The target is the nucleoid-associated protein CMJ77_07345 from Planctomycetales.

Target sequence: MRQAQEMGGRMQEINEQLKVKRVQGEAGGGMVRVEANGLGEILKVTIEPSLIERQELEMIEDLVPAAVNQALRNAKEAHAELMKSLTDGFELPGLDEAMAKFTGGGNITD

Starting nanobody, numbered sequentially along the chain: QVQLVESGGGSAQPGGSLRLSCAVSGSISDIDSVGWFRQAPGKQRELVARIIKIIDLTNYADSVKGRFTISRDNGWNTVYLQSNSLKPEDSAVYYCNVRADRPFSPKQYDYWGQGTQVTVSS

Modelled complex:
Amino acid sequence: MRQAQEMGGRMQEINEQLKVKRVQGEAGGGMVRVEANGLGEILKVTIEPSLIERQELEMIEDLVPAAVNQALRNAKEAHAELMKSLTDGFELPGLDEAMAKFTGGGNITD
Amino acid sequence: QVQLVESGGGSAQPGGSLRLSCAVSGSISDIDSVGWFRQAPGKQRELVARIIKIIDLTNYADSVKGRFTISRDNGWNTVYLQSNSLKPEDSAVYYCNVRADRPFSPKQYDYWGQGTQVTVSS
Repeated sequence: MRQAQEMGGRMQEINEQLKVKRVQGEAGGGMVRVEANGLGEILKVTIEPSLIERQELEMIEDLVPAAVNQALRNAKEAHAELMKSLTDGFELPGLDEAMAKFTGGGNITD
Repeated sequence: QVQLVESGGGSAQPGGSLRLSCAVSGSISDIDSVGWFRQAPGKQRELVARIIKIIDLTNYADSVKGRFTISRDNGWNTVYLQSNSLKPEDSAVYYCNVRADRPFSPKQYDYWGQGTQVTVSS
């Protein structure tokens, strides 16, 4: 009972750490850059001014999703790395179940 | 730049105690965890104890649970391992580890000390 409450509080602290964690995605050699946190929230999009000046709308529309998808992949990796470090060499009650829910939801690897 | 220097190793009798220290010099921002690993001859390096900073969680290898205590100062500039009830099986080179956040990357930095020998007579 007390251990379950402490683990629940610690999972909330882990989510706060993920919220503070920063990852980045980019496309077009850096012409579009995207910052996200470890929860997968997009925080900032930076577009090279020359794309704006040249009215390269179609290129912007192609590069933004590419940069966002890269940032989101990196956010998922950061989440996985944090969870892996919590179990690195040790068994933590309840954490294996949380990780299985996160990583094993629809992921089928042969 | 960043250096981890272990001290406090040496020889002990079975049942004795040693206190290991790890001084962290240089600038490390955003520490994720600090810990101690050890490597005995012919074996792989193994985790002994770790403090995960954000959740203030301490983890111990089963082989040292109840005998070893990891701690740190308030500034995270020094990490300690109080090693009690020592056994010959605890003989190894002990390494300090600091894992730190790498900005804008899912990966982390790992920093390692040079190691300090602990020898428990049989």

All structures and binding effects described here were predicted by computation, and none was measured.

## Trial 1: Positions 54 and 102

The binder's Ile54, in CDR2, was changed to Leu, and Arg102, in CDR3, to Val. Neither had assignable contacts, since the starting design, which served as the first template, could not be placed reliably on the target. The modelled interaction got weaker. The variant had no clear placement either, leaving the decline unexplained.

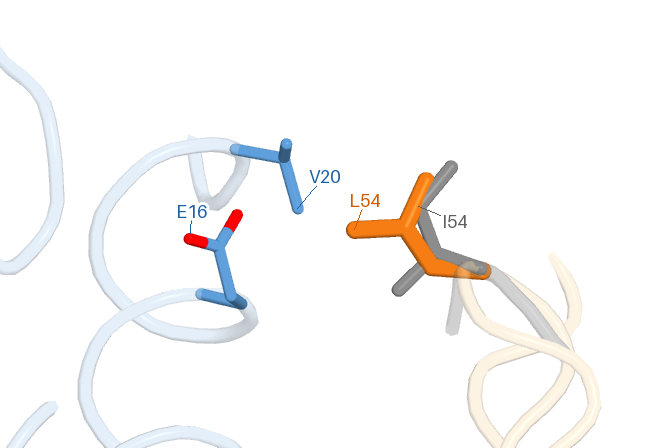
Ile54 to Leu near target Glu16 and Val20, with the old binder laid onto the new pose (old side chain gray, new one orange, target residues blue). Throughout, dashed lines are the polar contacts of just the one model drawn; the description keeps to bonds found in a majority of the models.

## Trial 2: Positions 32, 99 and 104

The starting design, still without defined contacts, received Asp32 to Ile in CDR1, and Arg99 to His and Phe104 to Trp in CDR3. This variant was predicted to bind far more tightly and became the template.

Trp104 lay against target Arg22, Gln24 and Glu35, all in strands, and formed a backbone-to-backbone hydrogen bond with Arg22. Ile32 met Leu82 on a target helix, while His99 grazed target Ser85. A broad indole ring and a hydrophobic partner for leucine are both plausible gains, but their contributions were not separated.

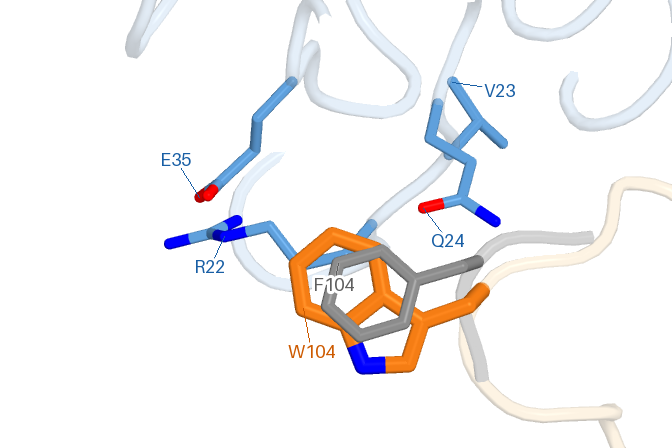
Phe104 to Trp, with target Arg22, Val23, Gln24 and Glu35.

## Trial 3: Positions 54, 55 and 101

Ile54 to Met, Ile55 to Val and Asp101 to Glu came next. Ile54 had touched target Gln17, Leu82 and Leu86, Ile55 had touched target Arg10 and Ile14, and Asp101 had formed a salt bridge with target Lys21.

Together they were predicted to weaken binding greatly, and no reliable pose remained. Flexible methionine and shorter valine may have fitted the helices less well than the isoleucines, although no single cause was isolated.

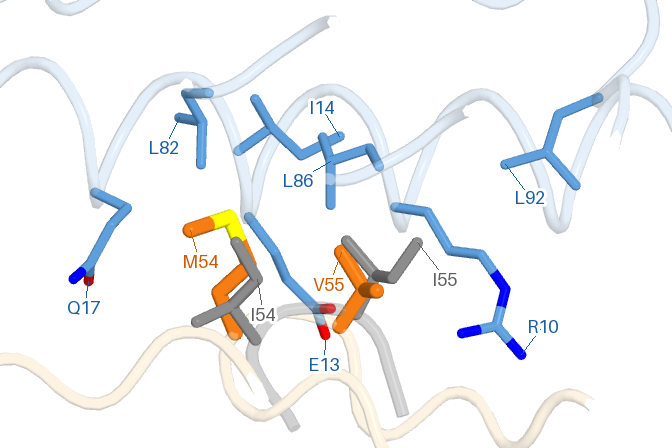
Ile54 to Met and Ile55 to Val, with target residues including Arg10, Ile14, Gln17 and Leu86.

## Trial 4: Positions 104 and 105

Trp104 to Asp replaced the ring resting on the target strands, and Ser105 to Gln replaced a residue whose backbone hydrogen-bonded to target Lys21. The result was expected to be a much weaker binder. Its placement became uncertain, possibly because aspartate offers little packing surface and would bring a negative charge near target Glu35.

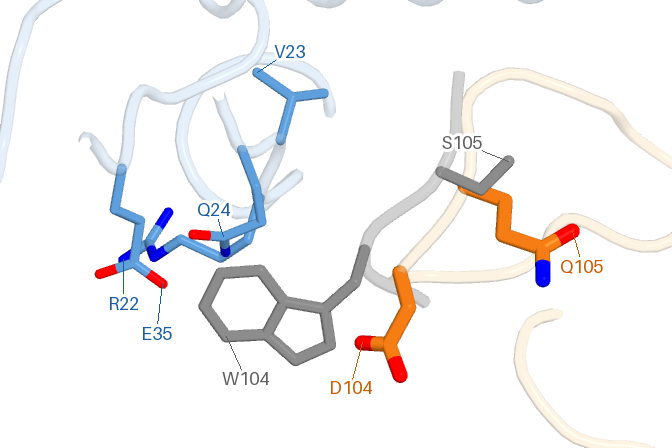
Trp104 to Asp and Ser105 to Gln, with target Arg22, Val23, Gln24 and Glu35.

## Trial 5: Positions 50 and 106

This trial paired Arg50 to Ser with Pro106 to Phe. Arg50 had hydrogen-bonded to the backbone of target Ser85 and Asp88, and Pro106 had nestled against target Asn74, Glu77 and Ala78.

The pair was predicted to destabilize the complex severely, leaving no dependable contacts. Serine lacks arginine's reach, and phenylalanine may have crowded the helix while removing proline's restraint on CDR3.

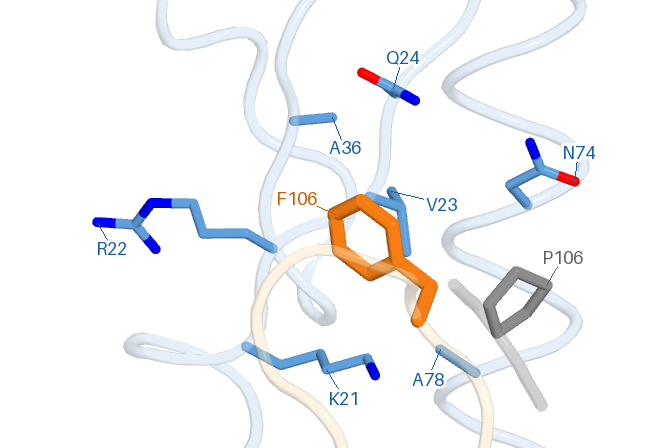
Pro106 to Phe, laid onto the earlier design's pose, with target residues including Val23, Asn74 and Ala78.

## Trial 6: Positions 56, 59 and 104

The substitutions were Asp56 to Lys, Asn59 to Trp and Trp104 to His. Asp56 had brushed target Arg10, Asn59 had rested on target Phe90, and Trp104 had covered the strands. The variant was predicted to bind more weakly.

Lys56 formed a salt bridge with target Glu13, Trp59 kept the Phe90 contact, and binder Ile52 shifted from target Leu86 to Phe90. Binder Gln108 gained a hydrogen bond to the backbone of target Glu81. His104 hydrogen-bonded to target Gln24 but lost tryptophan's packing and backbone bond, which probably outweighed the new polar contacts.

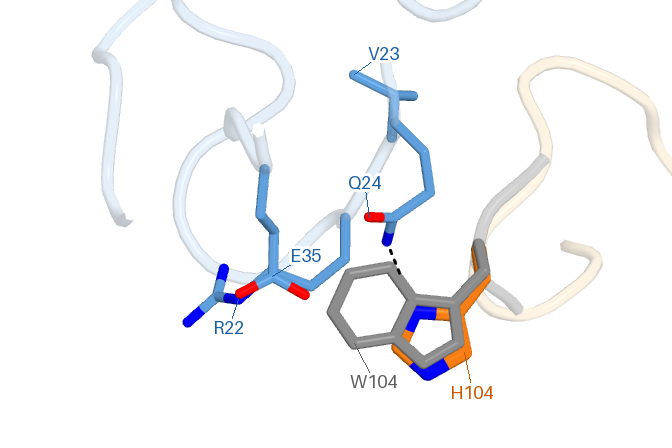
Trp104 to His, with target Arg22, Val23, Gln24 and Glu35.

## Trial 7: Positions 104, 106 and 108

CDR3 received Trp104 to Phe, Pro106 to Tyr and Gln108 to Pro. The old residues had touched the target's strands, its helix around Ala78, and its Glu81, respectively.

The modelled interaction became far weaker and lost its defined geometry. A smaller ring at 104, added bulk at 106 or a backbone constraint at 108 could each have disturbed the loop's fit.

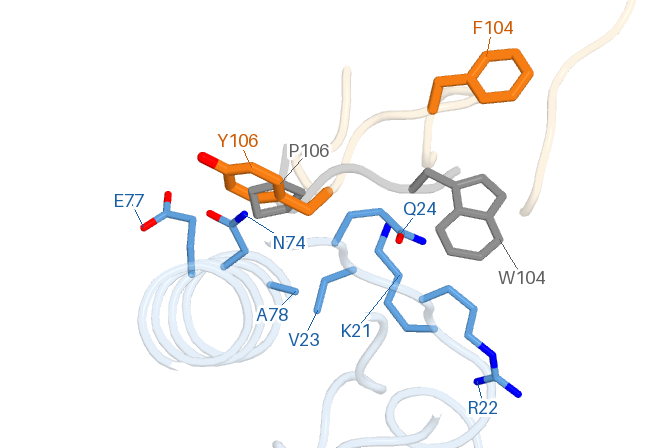
Pro106 to Tyr and Trp104 to Phe, with target residues including Arg22, Gln24, Asn74 and Ala78.

## Trial 8: Positions 54, 56 and 106

Ile54 to Thr, Asp56 to Leu and Pro106 to Ser were combined. On the target, Ile54 had contacted Gln17, Leu82 and Leu86, Asp56 had just reached Arg10, and Pro106 had met Asn74, Glu77 and Ala78.

Binding was predicted to weaken sharply, and the variant could not be positioned with confidence. Putting hydroxyl groups at two positions that had packed through nonpolar side chains is a likely explanation.

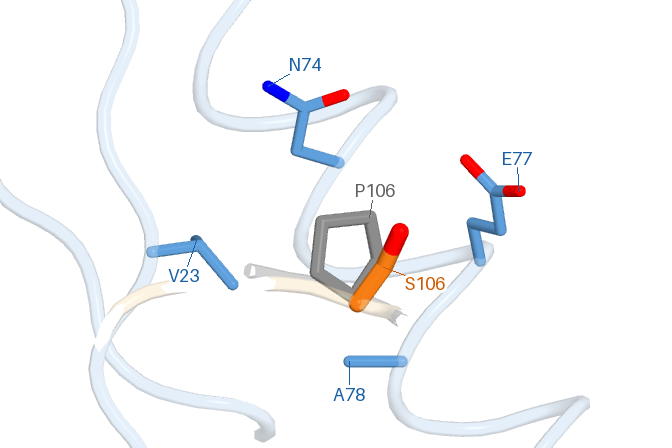
Pro106 to Ser, with target Val23, Asn74, Glu77 and Ala78.

## Trial 9: Positions 50 and 55

Arg50 to Asn and Ile55 to Thr altered CDR2, where the arginine had bonded to the target backbone and the isoleucine had leaned on target Arg10 and Ile14. This design was predicted to bind far more weakly. No trustworthy pose emerged. Asparagine may have been too short, and threonine too small and polar for the surface around Ile14.

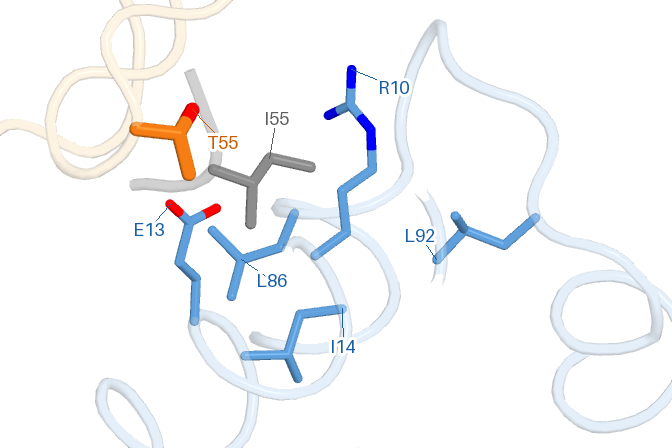
Ile55 to Thr, with target Arg10, Glu13, Ile14, Leu86 and Leu92.

## Trial 10: Positions 104 and 105

Trp104 to Gln and Ser105 to Trp moved the tryptophan one place along the segment that had hydrogen-bonded to target Lys21 and Arg22. The move was predicted to destabilize the complex greatly, and the binder's position became unclear. Adjacent side chains often point in different directions, so a ring at 105 probably could not stand in for one at 104.

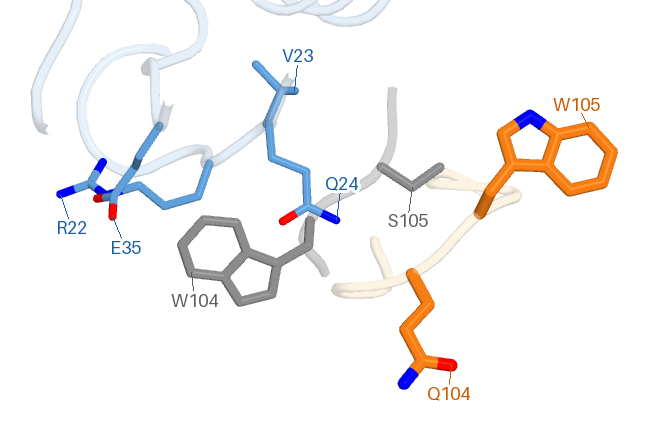
Trp104 to Gln and Ser105 to Trp, laid onto the earlier design's pose, with target Arg22, Val23, Gln24 and Glu35.

## Trial 11: Positions 52, 55 and 102

Ile52 to Tyr, Ile55 to Glu and Arg102 to Lys followed. Ile52 had touched target Leu86, Ile55 had touched target Arg10 and Ile14, and the backbone of Arg102 had bonded to target Lys21. The modelled interaction got weaker.

Tyr52 contacted target Leu86 and Phe90 and hydrogen-bonded to the Ser85 backbone, Lys102 kept the backbone bond, and several neighbouring contacts rearranged. Glu55 lost target Ile14 and sat close to target Glu13. Exchanging a hydrophobic contact for like-charge repulsion was the likeliest cost.

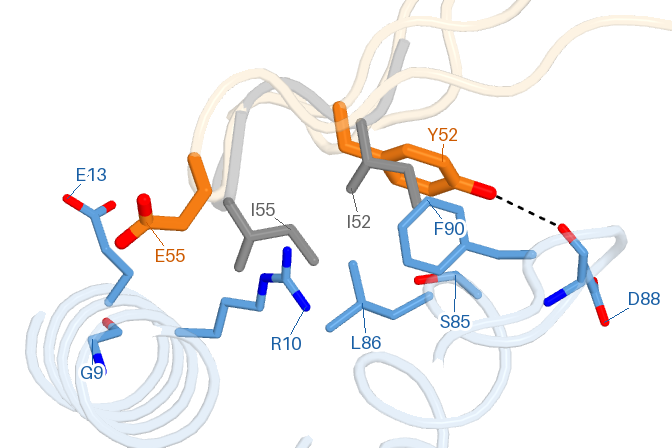
Ile55 to Glu and Ile52 to Tyr, with target residues including Arg10, Glu13, Ser85, Leu86 and Phe90.

## Trial 12: Positions 55 and 102

Ile55 to Phe changed the residue against target Arg10 and Ile14, and Arg102 to Val changed the one bonded through its backbone to target Lys21. The pair was predicted to strengthen binding, and this variant became the template.

Phe55 kept isoleucine's partners and also reached target Glu13 and Leu86, spanning two helices. Val102 preserved the backbone bond, which needs no particular side chain. Elsewhere, binder Ile54 traded target Leu82 for Ile14, while binder His99 and Gln108 gained hydrogen bonds to target Ser85 and the Glu81 backbone, respectively. The ring's wider coverage is the most evident explanation, though it was not tested alone.

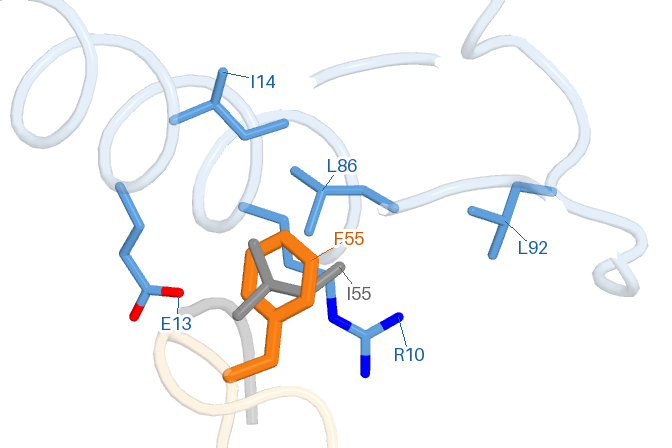
Ile55 to Phe, with target Arg10, Glu13, Ile14, Leu86 and Leu92.

## Trial 13: Positions 101 and 109

Asp101 to Glu lengthened the salt-bridge partner of target Lys21, while Tyr109 to Glu replaced a residue with no consistent target contact. The result was expected to be a stronger binder and was carried forward as the template.

Glu101 still lay against Lys21 but exchanged the salt bridge for a hydrogen bond to target Gln17. Binder Ile32 was again in contact with target Leu82, and Glu109 made no lasting contact. The extra reach at 101 may have helped, but so might an indirect effect of Glu109. Glu101 had also appeared in trial 3, suggesting that the accompanying CDR2 substitutions drove that loss.

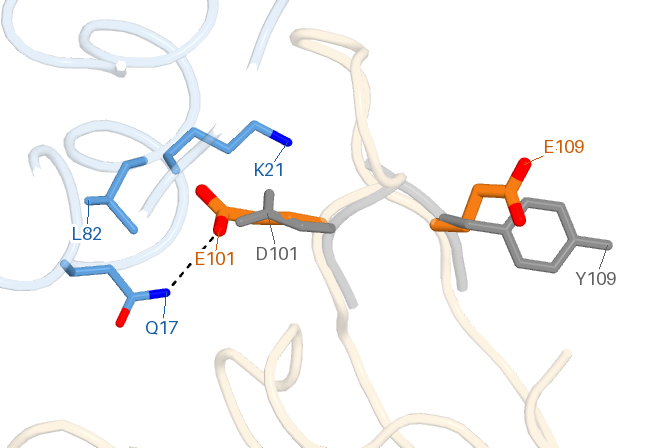
Asp101 to Glu and Tyr109 to Glu, with target Gln17, Lys21 and Leu82.

## Trial 14: Positions 54 and 108

Ile54 to Val was paired with Gln108 to Gly. Ile54 had contacted target Ile14, Gln17 and Leu86, and Gln108 had rested on target Glu81 and bonded to its backbone.

The variant was predicted to bind much more weakly and had no settled pose. Valine may have left a gap between the helices, while glycine removed a contacting side chain and may have loosened CDR3.

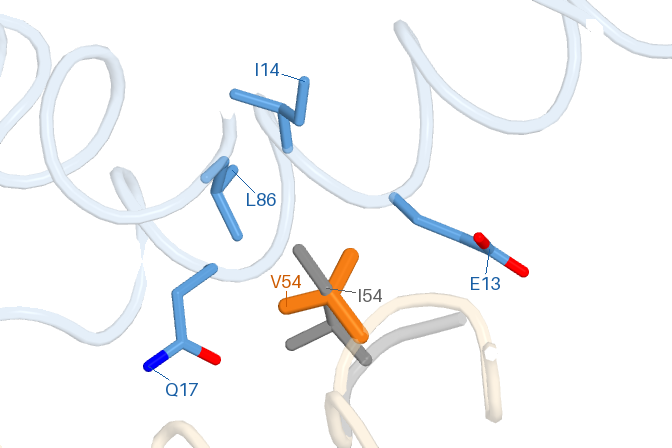
Ile54 to Val, laid onto the earlier design's pose, with target Glu13, Ile14, Gln17 and Leu86.

## Trial 15: Positions 53, 101 and 108

This trial combined Lys53 to Gln, Glu101 to Asp and Gln108 to Ser. Lys53 had no regular partner, Glu101 had engaged target Gln17 and Lys21, and Gln108 had engaged target Glu81. Predicted binding was essentially unchanged, and the template was retained.

Gln53 found no partner, Asp101 restored the Lys21 salt bridge, and Ser108 hydrogen-bonded to Glu81 through both backbone and side chain. Binder Arg50 regained a bond to the target's Ser85 backbone, while binder Ile32 lost target Leu82. These exchanges apparently balanced, suggesting that either acid can serve at 101.

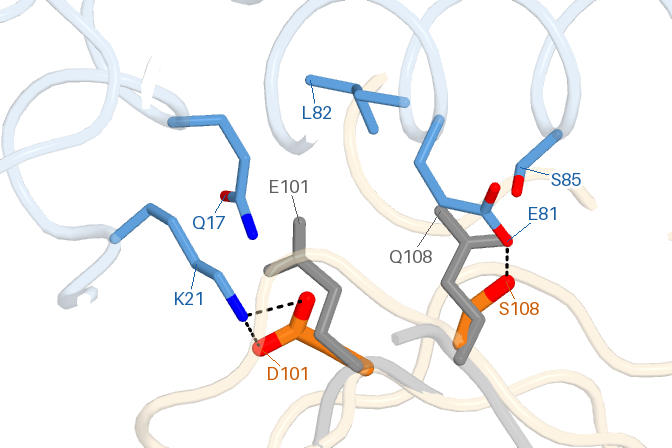
Gln108 to Ser and Glu101 to Asp, with target Gln17, Lys21, Glu81, Leu82 and Ser85.

## Trial 16: Positions 105 and 106

Ser105 to Tyr and Pro106 to His replaced the residues that had met target Lys21 and the target helix at Asn74, Glu77 and Ala78. The modelled interaction weakened drastically, with no reliable placement. Two aromatic side chains may have been too bulky here, or the loop may have needed proline to hold its shape.

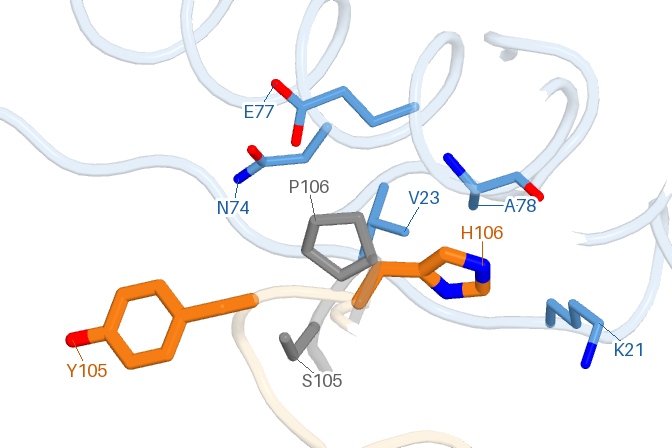
Pro106 to His and Ser105 to Tyr, with target Lys21, Val23, Asn74, Glu77 and Ala78.

## Trial 17: Positions 52 and 108

Ile52 to Leu accompanied Gln108 to Ser. In this template, Ile52 had touched target Phe90, and Gln108 had bonded to the backbone of target Glu81. The variant was predicted to bind about as tightly and was not adopted.

Leu52 reached target Leu86 as well as Phe90, and Ser108 again hydrogen-bonded to Glu81. Each substitution appears to have preserved its predecessor's role.

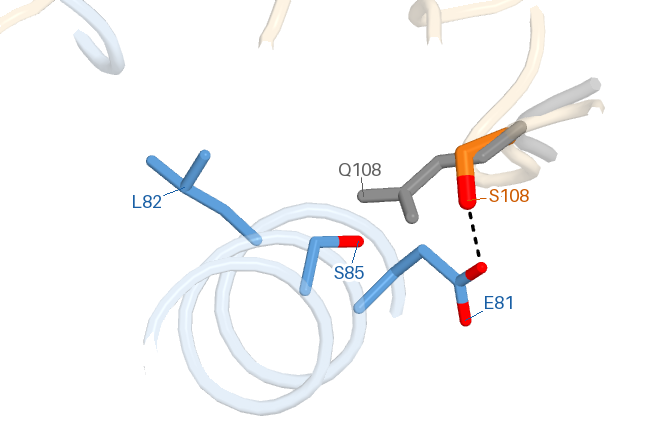
Gln108 to Ser, with target Glu81, Leu82 and Ser85.

## The resulting design and the target's preferences

The best design came from trial 13 and carried Asp32 to Ile, Ile55 to Phe, Arg99 to His, Asp101 to Glu, Arg102 to Val, Phe104 to Trp and Tyr109 to Glu. It was predicted to bind far more tightly than the start, with moderate confidence in the modelled interface.

Final sequence: QVQLVESGGGSAQPGGSLRLSCAVSGSISDIISVGWFRQAPGKQRELVARIIKIFDLTNYADSVKGRFTISRDNGWNTVYLQSNSLKPEDSAVYYCNVHAEVPWSPKQEDYWGQGTQVTVSS

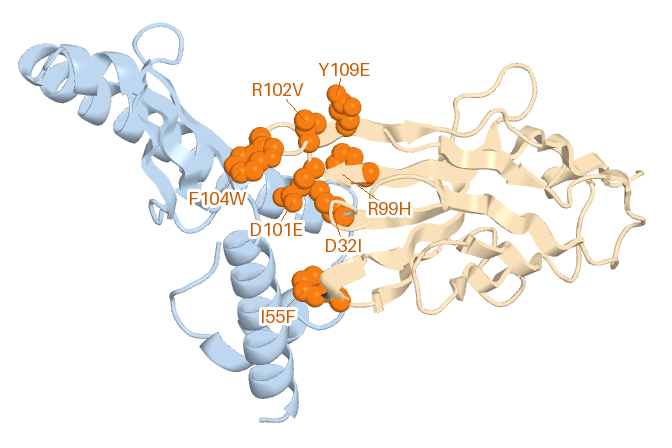
The whole final complex, with the target pale blue, the binder pale orange and side chains that differ from the start as orange spheres.

Because substitutions always came in groups, preferences at single positions remain inferences. Against the target's helices and nearby loop, the predictions favored hydrophobic binder residues: Ile32 on target Leu82, Ile or Leu at 52 on target Phe90, and Ile54 and Phe55 across target Ile14 and Leu86. In CDR3, they favored Trp104 on the strands, a small Ser105 and a compact Pro106 beside target Ala78. Polar positions allowed more choice, with Asp or Glu at 101 facing target Lys21, and Gln or Ser at 108 facing target Glu81. Position 102 made its contact through the backbone.

The predictions argued against smaller or polar residues at 54 and 55, including an acid near target Glu13, and against Gly or Pro at 108. Every variant that replaced the binder's Arg50, Ile54, Trp104, Ser105 or Pro106 was predicted to bind more weakly, which favors keeping those residues while exploring elsewhere.